Nanobody variants against a sigma-70 region 3 domain protein

The target is a sigma-70 region 3 domain protein from Eubacteriales: MHDDFYQMYLEEMGNIPPCTRDEQERLLKEAAEGRKEAKKRLVEGNLRTALEYAREYDGRGVLITDLVQEANMALMMAVEEFSAMENGRLAFDSFTGRKIREALTAAVEEQQSACQTGEELAARVNVLQKVSQALAGELGREATVEELADKMKMSVEEIKGIMKMAMDAMSMNAETMDLEALAEVEGIEITEDEAAEDYDYEE

The starting nanobody, numbered sequentially along its chain: QVQLVESGGGLVRTGGSLRLSCAASGSISRINVFKWYRQAPGLQREWIATIARRYSTVYASSVEGRFTGSRENEETVYLYLNNLEPEDTAVYYCEVIIGFLLKSYWGQGTQVTVSS

Computed backbone of the complex, before any changes:
């Protein structure tokens, strides 16, 4: 699916000629005067450069189609910022390259942080499951949320918050969580925003 | 498809303030750029602000210091109009640009009228 979009992008971008050095210098003067067409052409004429930067960041946990979008957005923003500068003292290529790399770095770091957060949430859910099972063995029945909270020395609200975050993340990382075991704890309600798989559990 | 809806326009006296909002309907890429424009009667549409995630908002000199743009989320942005003057009377438009193919979508506008 995203490979299809990426191939379509490559075909469409391939039909757009890059800016020559002379054209770029002219467009920069026109963009500084506020000419919208010049800004648009500057962006279009540098899409291949943005793609080259995006490819350098491939394989670090962000889809290439997202990296391309980040690079293109950064290029467009850099054209806006460079055109608003009164003196324009920085070379355009160096300025835009820096802005694109900063955006790509931020996108990779954000994705890696989100993955670590998802792994931390899964670990918390697994601990809750183990404590619930241990309590059920002690009690001879399923533990309540209040009993879990007491055992774990946490508030009921903290435990419900973890379970809500796990449910909200279900579509993103369901393979690392056992939400069925969480649903067996008394006093916990699963929110109504279900994945289609929820109906399969009743069989 | 993407549809934008601007809101928050109205009649206000000189020196007053308004908050405009622009909300995209439907699913859009979170990797996007919003822009605000205005068009006074008989004049050309004027760019006034550009809003993107992780970027400082860029303003036209005509509104810098009085207007503030902010992003609520991937689908919604605001424009705070402060110290309004009659010259700010215009239809205010929102545009969103989607980063993959740089496709552009426009709202239908919201009227701001500043009375003396």
């Amino acid at each position: 699916m995203h490979d299809d979009f990426y191939q379509m992008y490559l075909e469409e971008m391939g039909n757009i000629p890059p800016c020559t050095r002379d054209e770029q210098e002219r467009l920069l003067k026109e963009a500084a005067e506020g000419r919208k067409e010049a800004k648009k052409r500057l962006v279009e004429g540098n899409l291949r450069t943005a793609l080259e930067y995006a490819r350098e960041y491939d394989g670090r946990g962000v889809l290439i189609t997202d990296l391309v979008q980040e690079a293109n957005m950064a290029l467009m923003m850099a054209v806006e910022e460079f055109s608003a500068m009164e003196n324009g003292r920085l070379a355009f290529d160096s300025f835009t390259g820096r802005k694109i790399r900063e955006a790509l770095t931020a996108a990779v770091e954000e994705q890696q942080s989100a993955c670590q957060t998802g792994e931390e949430l899964a670990a918390r859910v697994n601990v809750l499951q183990k404590v619930s099972q241990a309590l059920a063995g002690e009690l001879g029945r399923e533990a309540t949320v209040e009993e879990l909270a007491d055992k774990m020395k946490m508030s009921v609200e903290e435990i419900k918050g973890i379970m809500k975050m796990a449910m909200d993340a279900m579509s993103m990382n369901a393979e690392t969580m056992d939400l069925e075991a969480l649903a067996e704890v008394e006093g916990i309600e699963i929110t109504e925003d279900e994945a289609a798989e929820d109906y399969d559990y009743e069989e | 498809q993407v549809q934008l809806v601007e809101s928050g326009g109205g009649l206000v006296r000189t020196g007053g303030s308004l908050r405009l909002s622009c909300a995209a309907s439907g699913s859009i890429s979170r990797i996007n750029v919003f822009k605000w424009y205005r068009q006074a009667p008989g004049l050309q549409r004027e760019w006034i602000a550009t809003i993107a995630r992780r970027y400082s908002t860029v303003y036209a000199s005509s509104v810098e210091g009085r207007f503030t743009g902010s992003r609520e989320n991937e689908e919604t942005v605001y424009l705070y109009l402060n110290n309004l003057e009659p010259e700010d009377t215009a239809v205010y438009y929102c545009e969103v640009i989607i980063g993959f193919l740089l496709k552009s979508y426009w709202g239908q506008g919201t009227q701001v009228t500043v009375s003396s």

All structures and binding effects here are computed, so read them as predictions rather than measurements.

Y55F/V58I is predicted to make the binder more potent at binding the target. Without its hydroxyl, the CDR2 ring at position 55 keeps its contact with target M77 and adds A74. V58 only grazes target M77 and E81, whereas the longer I58 rests against both and against E80. Closer nonpolar packing around M77 is the likely benefit, though either mutation could be responsible. This variant becomes the current lead.

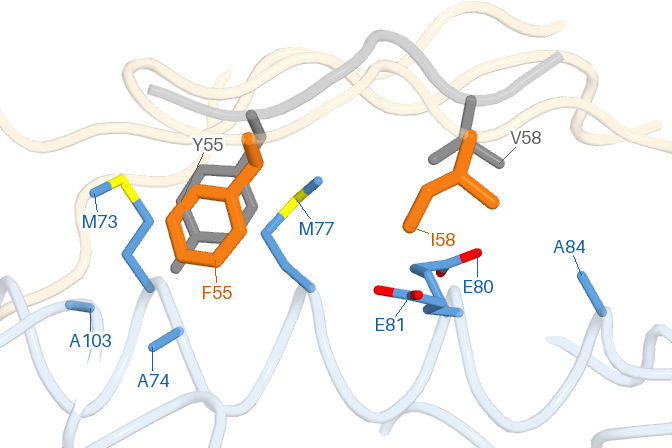
Y55F/V58I near target A74, M77, E80 and E81, with old side chains in gray, new ones in orange and target residues in blue. These views use one predicted model apiece and draw its polar contacts as dashes; only those that persist from model to model count as bonds in the text.

Consider T50S/G99D, which is expected to leave binding about the same. In CDR2, S50 still touches target M77 and trades packing against E80 for a hydrogen bond. In CDR3, D99 loses glycine's backbone hydrogen bond to target N72 and only brushes Q69. Binder Y37 and E95 gain polar contacts with target K36, so gains and losses may cancel. The lead is unchanged.

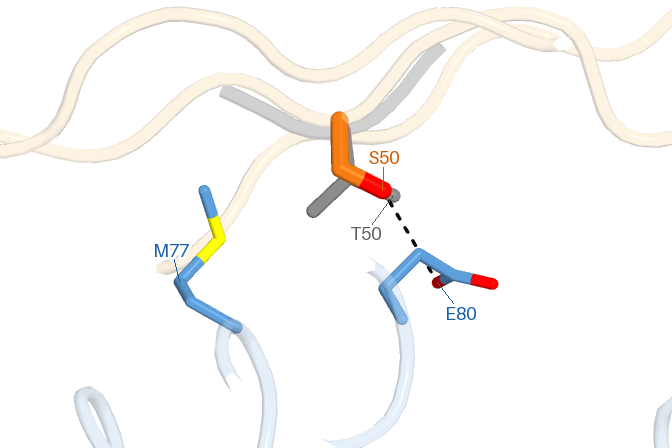
T50S beside target M77 and E80.

Relative to the current lead, T50L/R54W is predicted to bind far worse. In the lead, T50 sits against target M77 and E80, and R54 in CDR2 forms salt bridges with target E70 and E110. The variant cannot be placed reliably, so its contacts are unknown. Removing a positive charge between glutamates or crowding position 50 could each be costly. Neither mutation is kept.

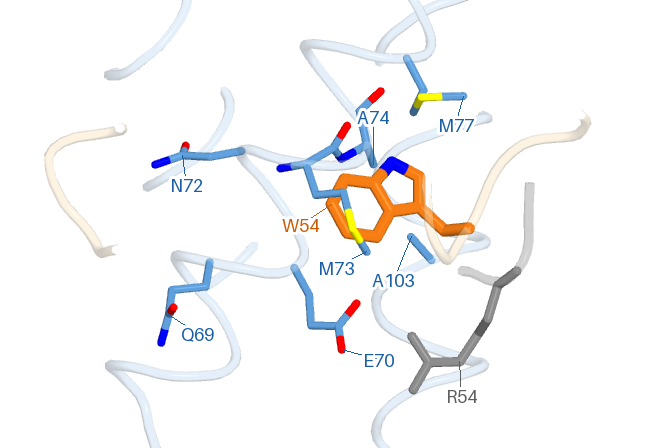
R54W, laid onto the earlier design's pose, near target E70, M73, A74 and A103.

With A52T/F55R, the modelled binding is far worse. The lead's A52 and F55 cover a nonpolar patch of target M73, A74 and M77, and neither replacement holds a steady contact. Binder W47 also loses target E80. The patch probably offers little to polar or charged side chains, and the lead stays.

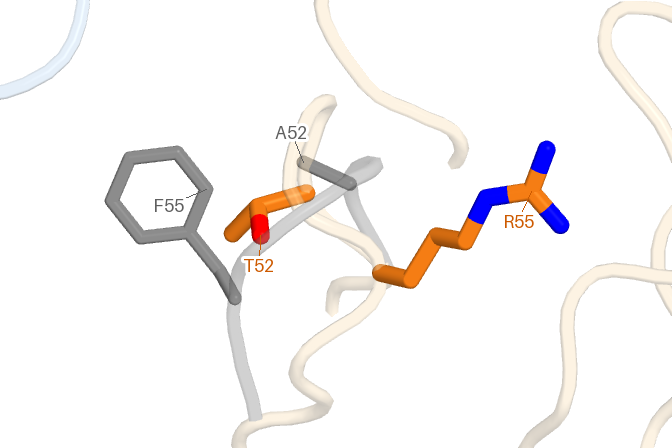
A52T/F55R, with the old binder laid onto the new pose.

Compared with the current lead, T50Y/I97V makes a far poorer predicted binder. Y50 retains target M77 and E80 and adds a hydrogen bond to E80, while V97 in CDR3 touches target M73 as well as M76. These contacts look harmless, but binder K35 loses its salt bridge to target E80. The bulky tyrosine may disrupt that pairing. The variant is dropped.

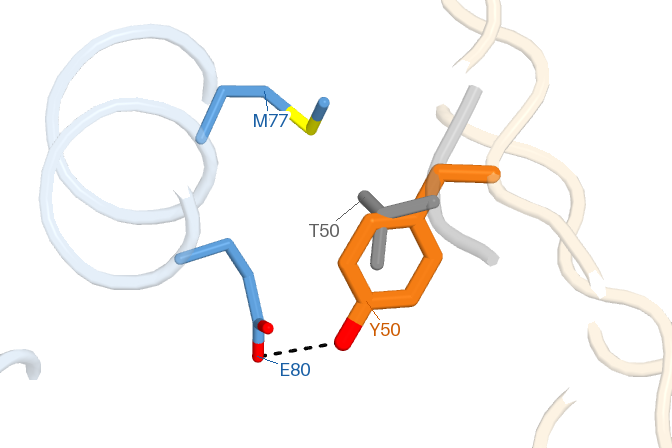
T50Y beside target M77 and E80.

K35F/G99L renders the binder far less potent in the prediction. Phenylalanine cannot replace the salt bridge from K35 in CDR1 to target E80, and leucine adds bulk where the G99 backbone bonds to target N72. Either could matter, but no dependable pose emerges to show how. The lead keeps K35 and G99.

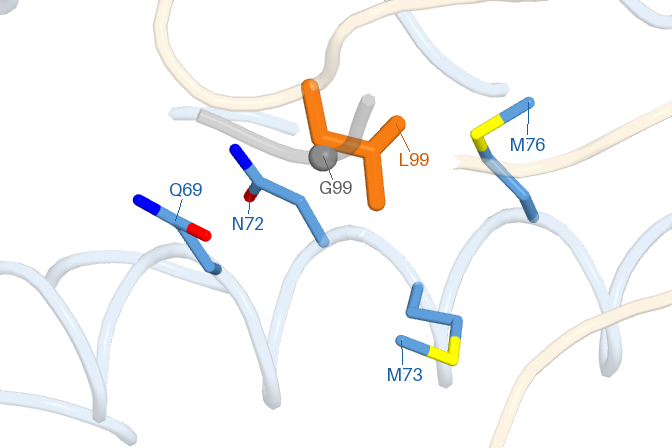
G99L near target Q69, N72, M73 and M76.

Consider F100I/L102Y, which is predicted to worsen binding. In CDR3, F100 lies against target F5, Y9, T65, V68 and Q69, and the smaller I100 gives up F5 and T65. Y102 keeps leucine's contacts with target L47 and M76, adds V43 and N72, and hydrogen bonds to the N72 backbone. Those additions may not make up for the missing ring at position 100. The lead stands.

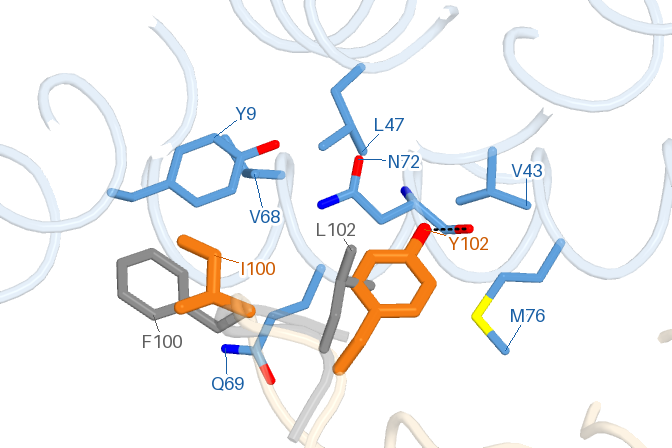
F100I/L102Y among target Y9, V43, L47, V68, Q69, N72 and M76.

Relative to the current lead, V33Y/F100Q is expected to bind far worse. Y33 in CDR1 touches target M73 and M76 just as valine does. Q100 keeps target F5 and Q69 but loses Y9, T65 and V68. A polar amide seems a poor substitute for a ring in this largely nonpolar site, although extra bulk at position 33 may contribute. Both mutations are discarded.

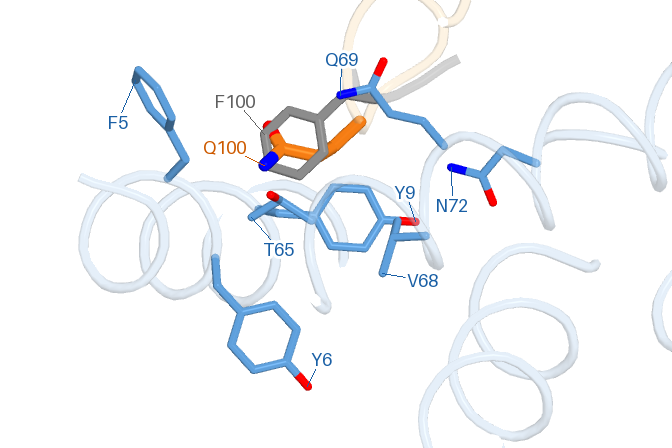
F100Q near target F5, Y9, T65, V68 and Q69.

For N32V/V33W, the prediction is far weaker binding. In the lead's CDR1, N32 only skims target M73, while V33 fits against target M73 and M76. Tryptophan may be too large for that space, but the variant has no trustworthy pose to confirm this. The lead is retained.

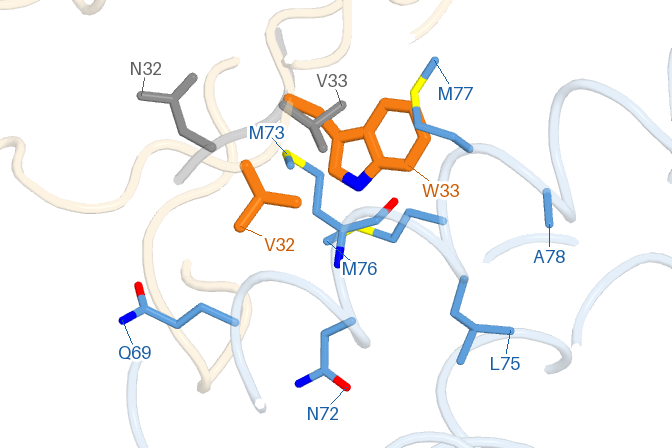
N32V/V33W, laid onto the earlier design's pose, near target N72, M73, M76 and M77.

Against the current lead, I31Y/K35R makes a better predicted binder. In CDR1, Y31 keeps isoleucine's packing against target D66, Q69 and E70, loses M73, and adds a hydrogen bond to D66. A ring tipped with a hydroxyl plausibly suits this acidic patch. R35 preserves the salt bridge to target E80 but lies near the like charge of target K36, which now pairs with binder E95. Both mutations pass into the new lead.

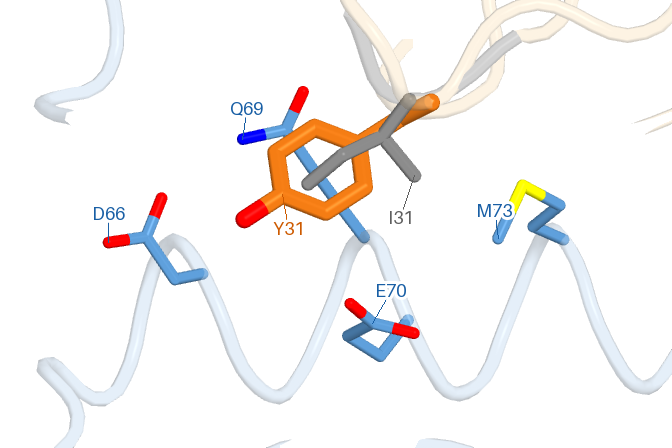
I31Y beside target D66, Q69, E70 and M73.

Y31I/F100L is predicted to render the binder less potent. I31 loses the hydrogen bond to target D66. L100 loses target F5, though it gains T65 and a backbone hydrogen bond to N72. The pose also shifts, taking framework Y37 and W47 off target K36 and E80. Either ring may help seat the binder, and the lead keeps both.

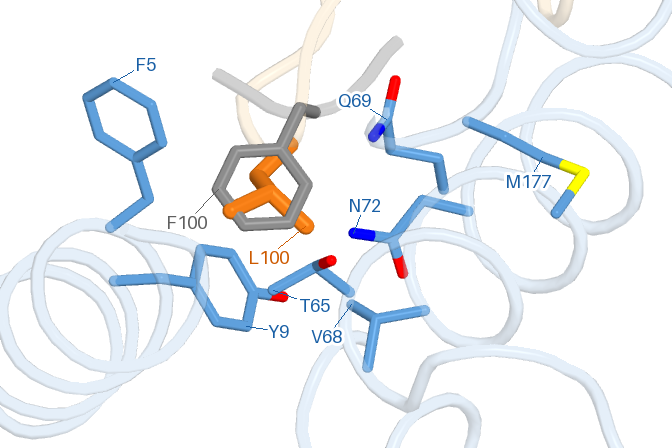
F100L near target F5, Y9, T65, V68, Q69 and N72.

Consider R35K/I51V, which is computed to improve binding. Like arginine, K35 pairs with target E80 and sits near target K36. Position 51 in CDR2 has no stable target contact before or after, so the mutated residues' own contacts do not explain the gain. The effect may be indirect: binder V33 gains target M77, and binder Y37 and G99 gain hydrogen bonds to target K36 and N72. This becomes the current lead.

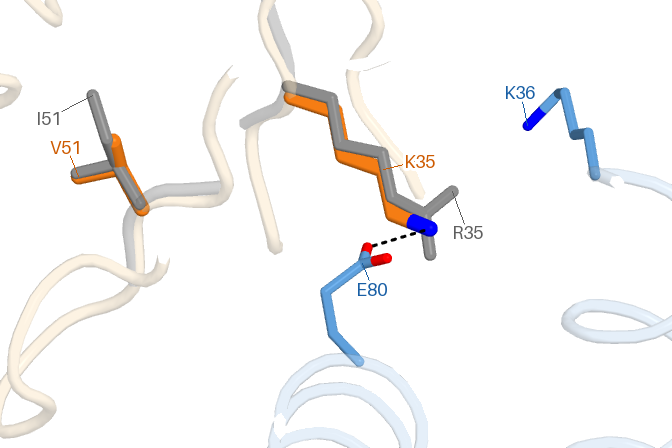
R35K/I51V with target K36 and E80.

Relative to the current lead, F55I/E95L is predicted to bind far worse. F55 spans target M73, A74 and M77, whereas I55 scarcely reaches M77. In CDR3, L95 loses glutamate's salt bridge to target K36 and finds no lasting partner. The pose shifts, perhaps because a nonpolar anchor and a charge pair go together. The variant is set aside.

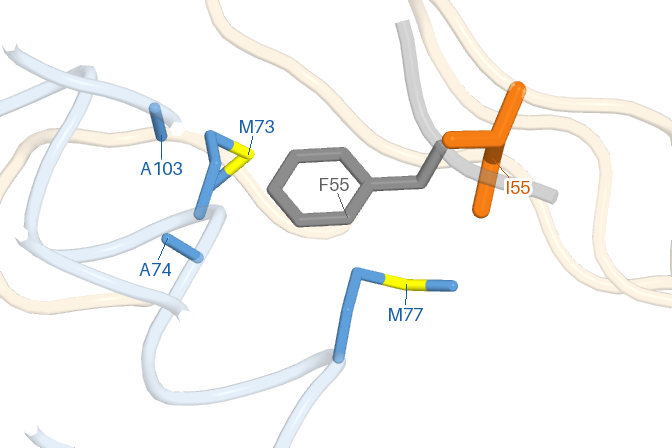
F55I near target M73, A74, M77 and A103.

With Y31I/F55Y, the expected binding is far worse. Both mutations restore starting residues. I31 regains target M73 but loses the hydrogen bond to D66, and Y55 keeps target M77 but loses M73 and A74. This supports the value of Y31 and F55 as a pair without separating their effects, and both remain in the lead.

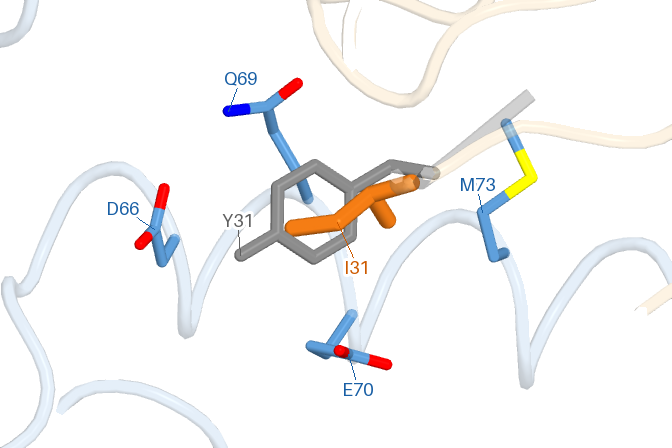
Y31I beside target D66, Q69, E70 and M73.

Compared with the current lead, R54F/I58S makes a poorer predicted binder. F54 lies against target E70, A103, A106, A107 and E110 but cannot form arginine's salt bridges. S58 loses isoleucine's hold on target M77, E80 and E81, and the pose shifts. The new packing apparently fails to offset these losses, so the lead is unchanged.

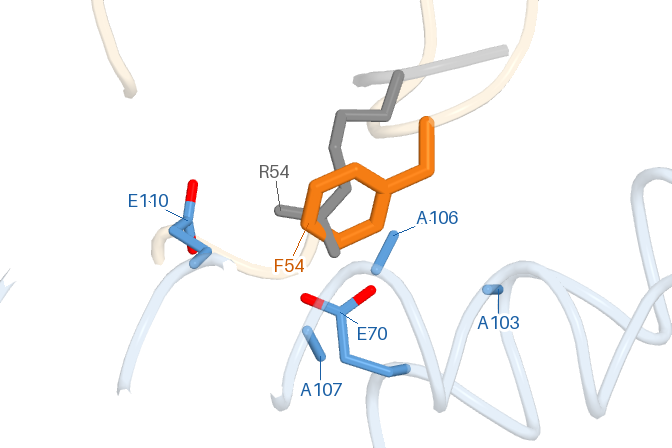
R54F among target E70, A103, A106, A107 and E110.

Y31R/A52Y leaves the binder less potent in the modelled complex. R31 replaces tyrosine's hydrogen bond with salt bridges to target D66 and E70. Y52 keeps alanine's contacts with target M73 and M77 and hydrogen bonds to E70. Elsewhere, binder R30 loses its salt bridge to target E110, and binder V33 loses target M77. Accommodating the new side chains may cost more than their bonds return. Neither is carried forward.

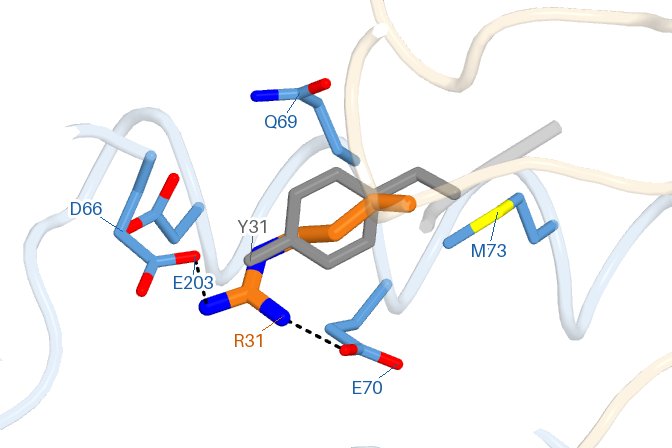
Y31R near target D66, Q69, E70 and M73.

The best design overall carries I31Y/I51V/Y55F/V58I, has a confidently modelled interface and is predicted to bind far better than the start: QVQLVESGGGLVRTGGSLRLSCAASGSISRYNVFKWYRQAPGLQREWIATVARRFSTIYASSVEGRFTGSRENEETVYLYLNNLEPEDTAVYYCEVIIGFLLKSYWGQGTQVTVSS

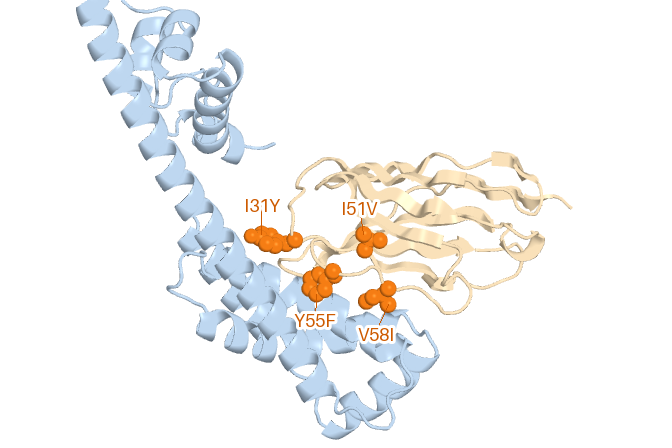
The final complex, with the target in pale blue, the binder in pale orange and side chains that differ from the start as orange spheres.

The predictions favor a binder that covers the helical surface of target M73, A74, M76 and M77 with closely fitting, mostly nonpolar side chains. That means compact residues at binder V33, T50, A52 and I97, with phenylalanine at 55 and isoleucine at 58. In CDR3, they favor an aromatic F100 against target F5, M8 and Y9, with G99 offering its backbone to target N72 and binder L101 and L102 extending the packing.

Around that core, the favored residues complement the target's charges. Binder Y31 hydrogen bonds to target D66, binder K35 pairs with target E80, and binder E95 pairs with target K36. Binder R54 bridges target E70 and E110, with binder R30 and R53 also engaging E110.

Because the mutations come in pairs, preferences at single positions remain inferences. The predictions argue against large side chains at binder positions 33, 50 and 52, against replacing phenylalanine at 55 or 100, and against trading the charges at 35, 54 and 95 for hydrophobic groups, even where a replacement adds local contacts.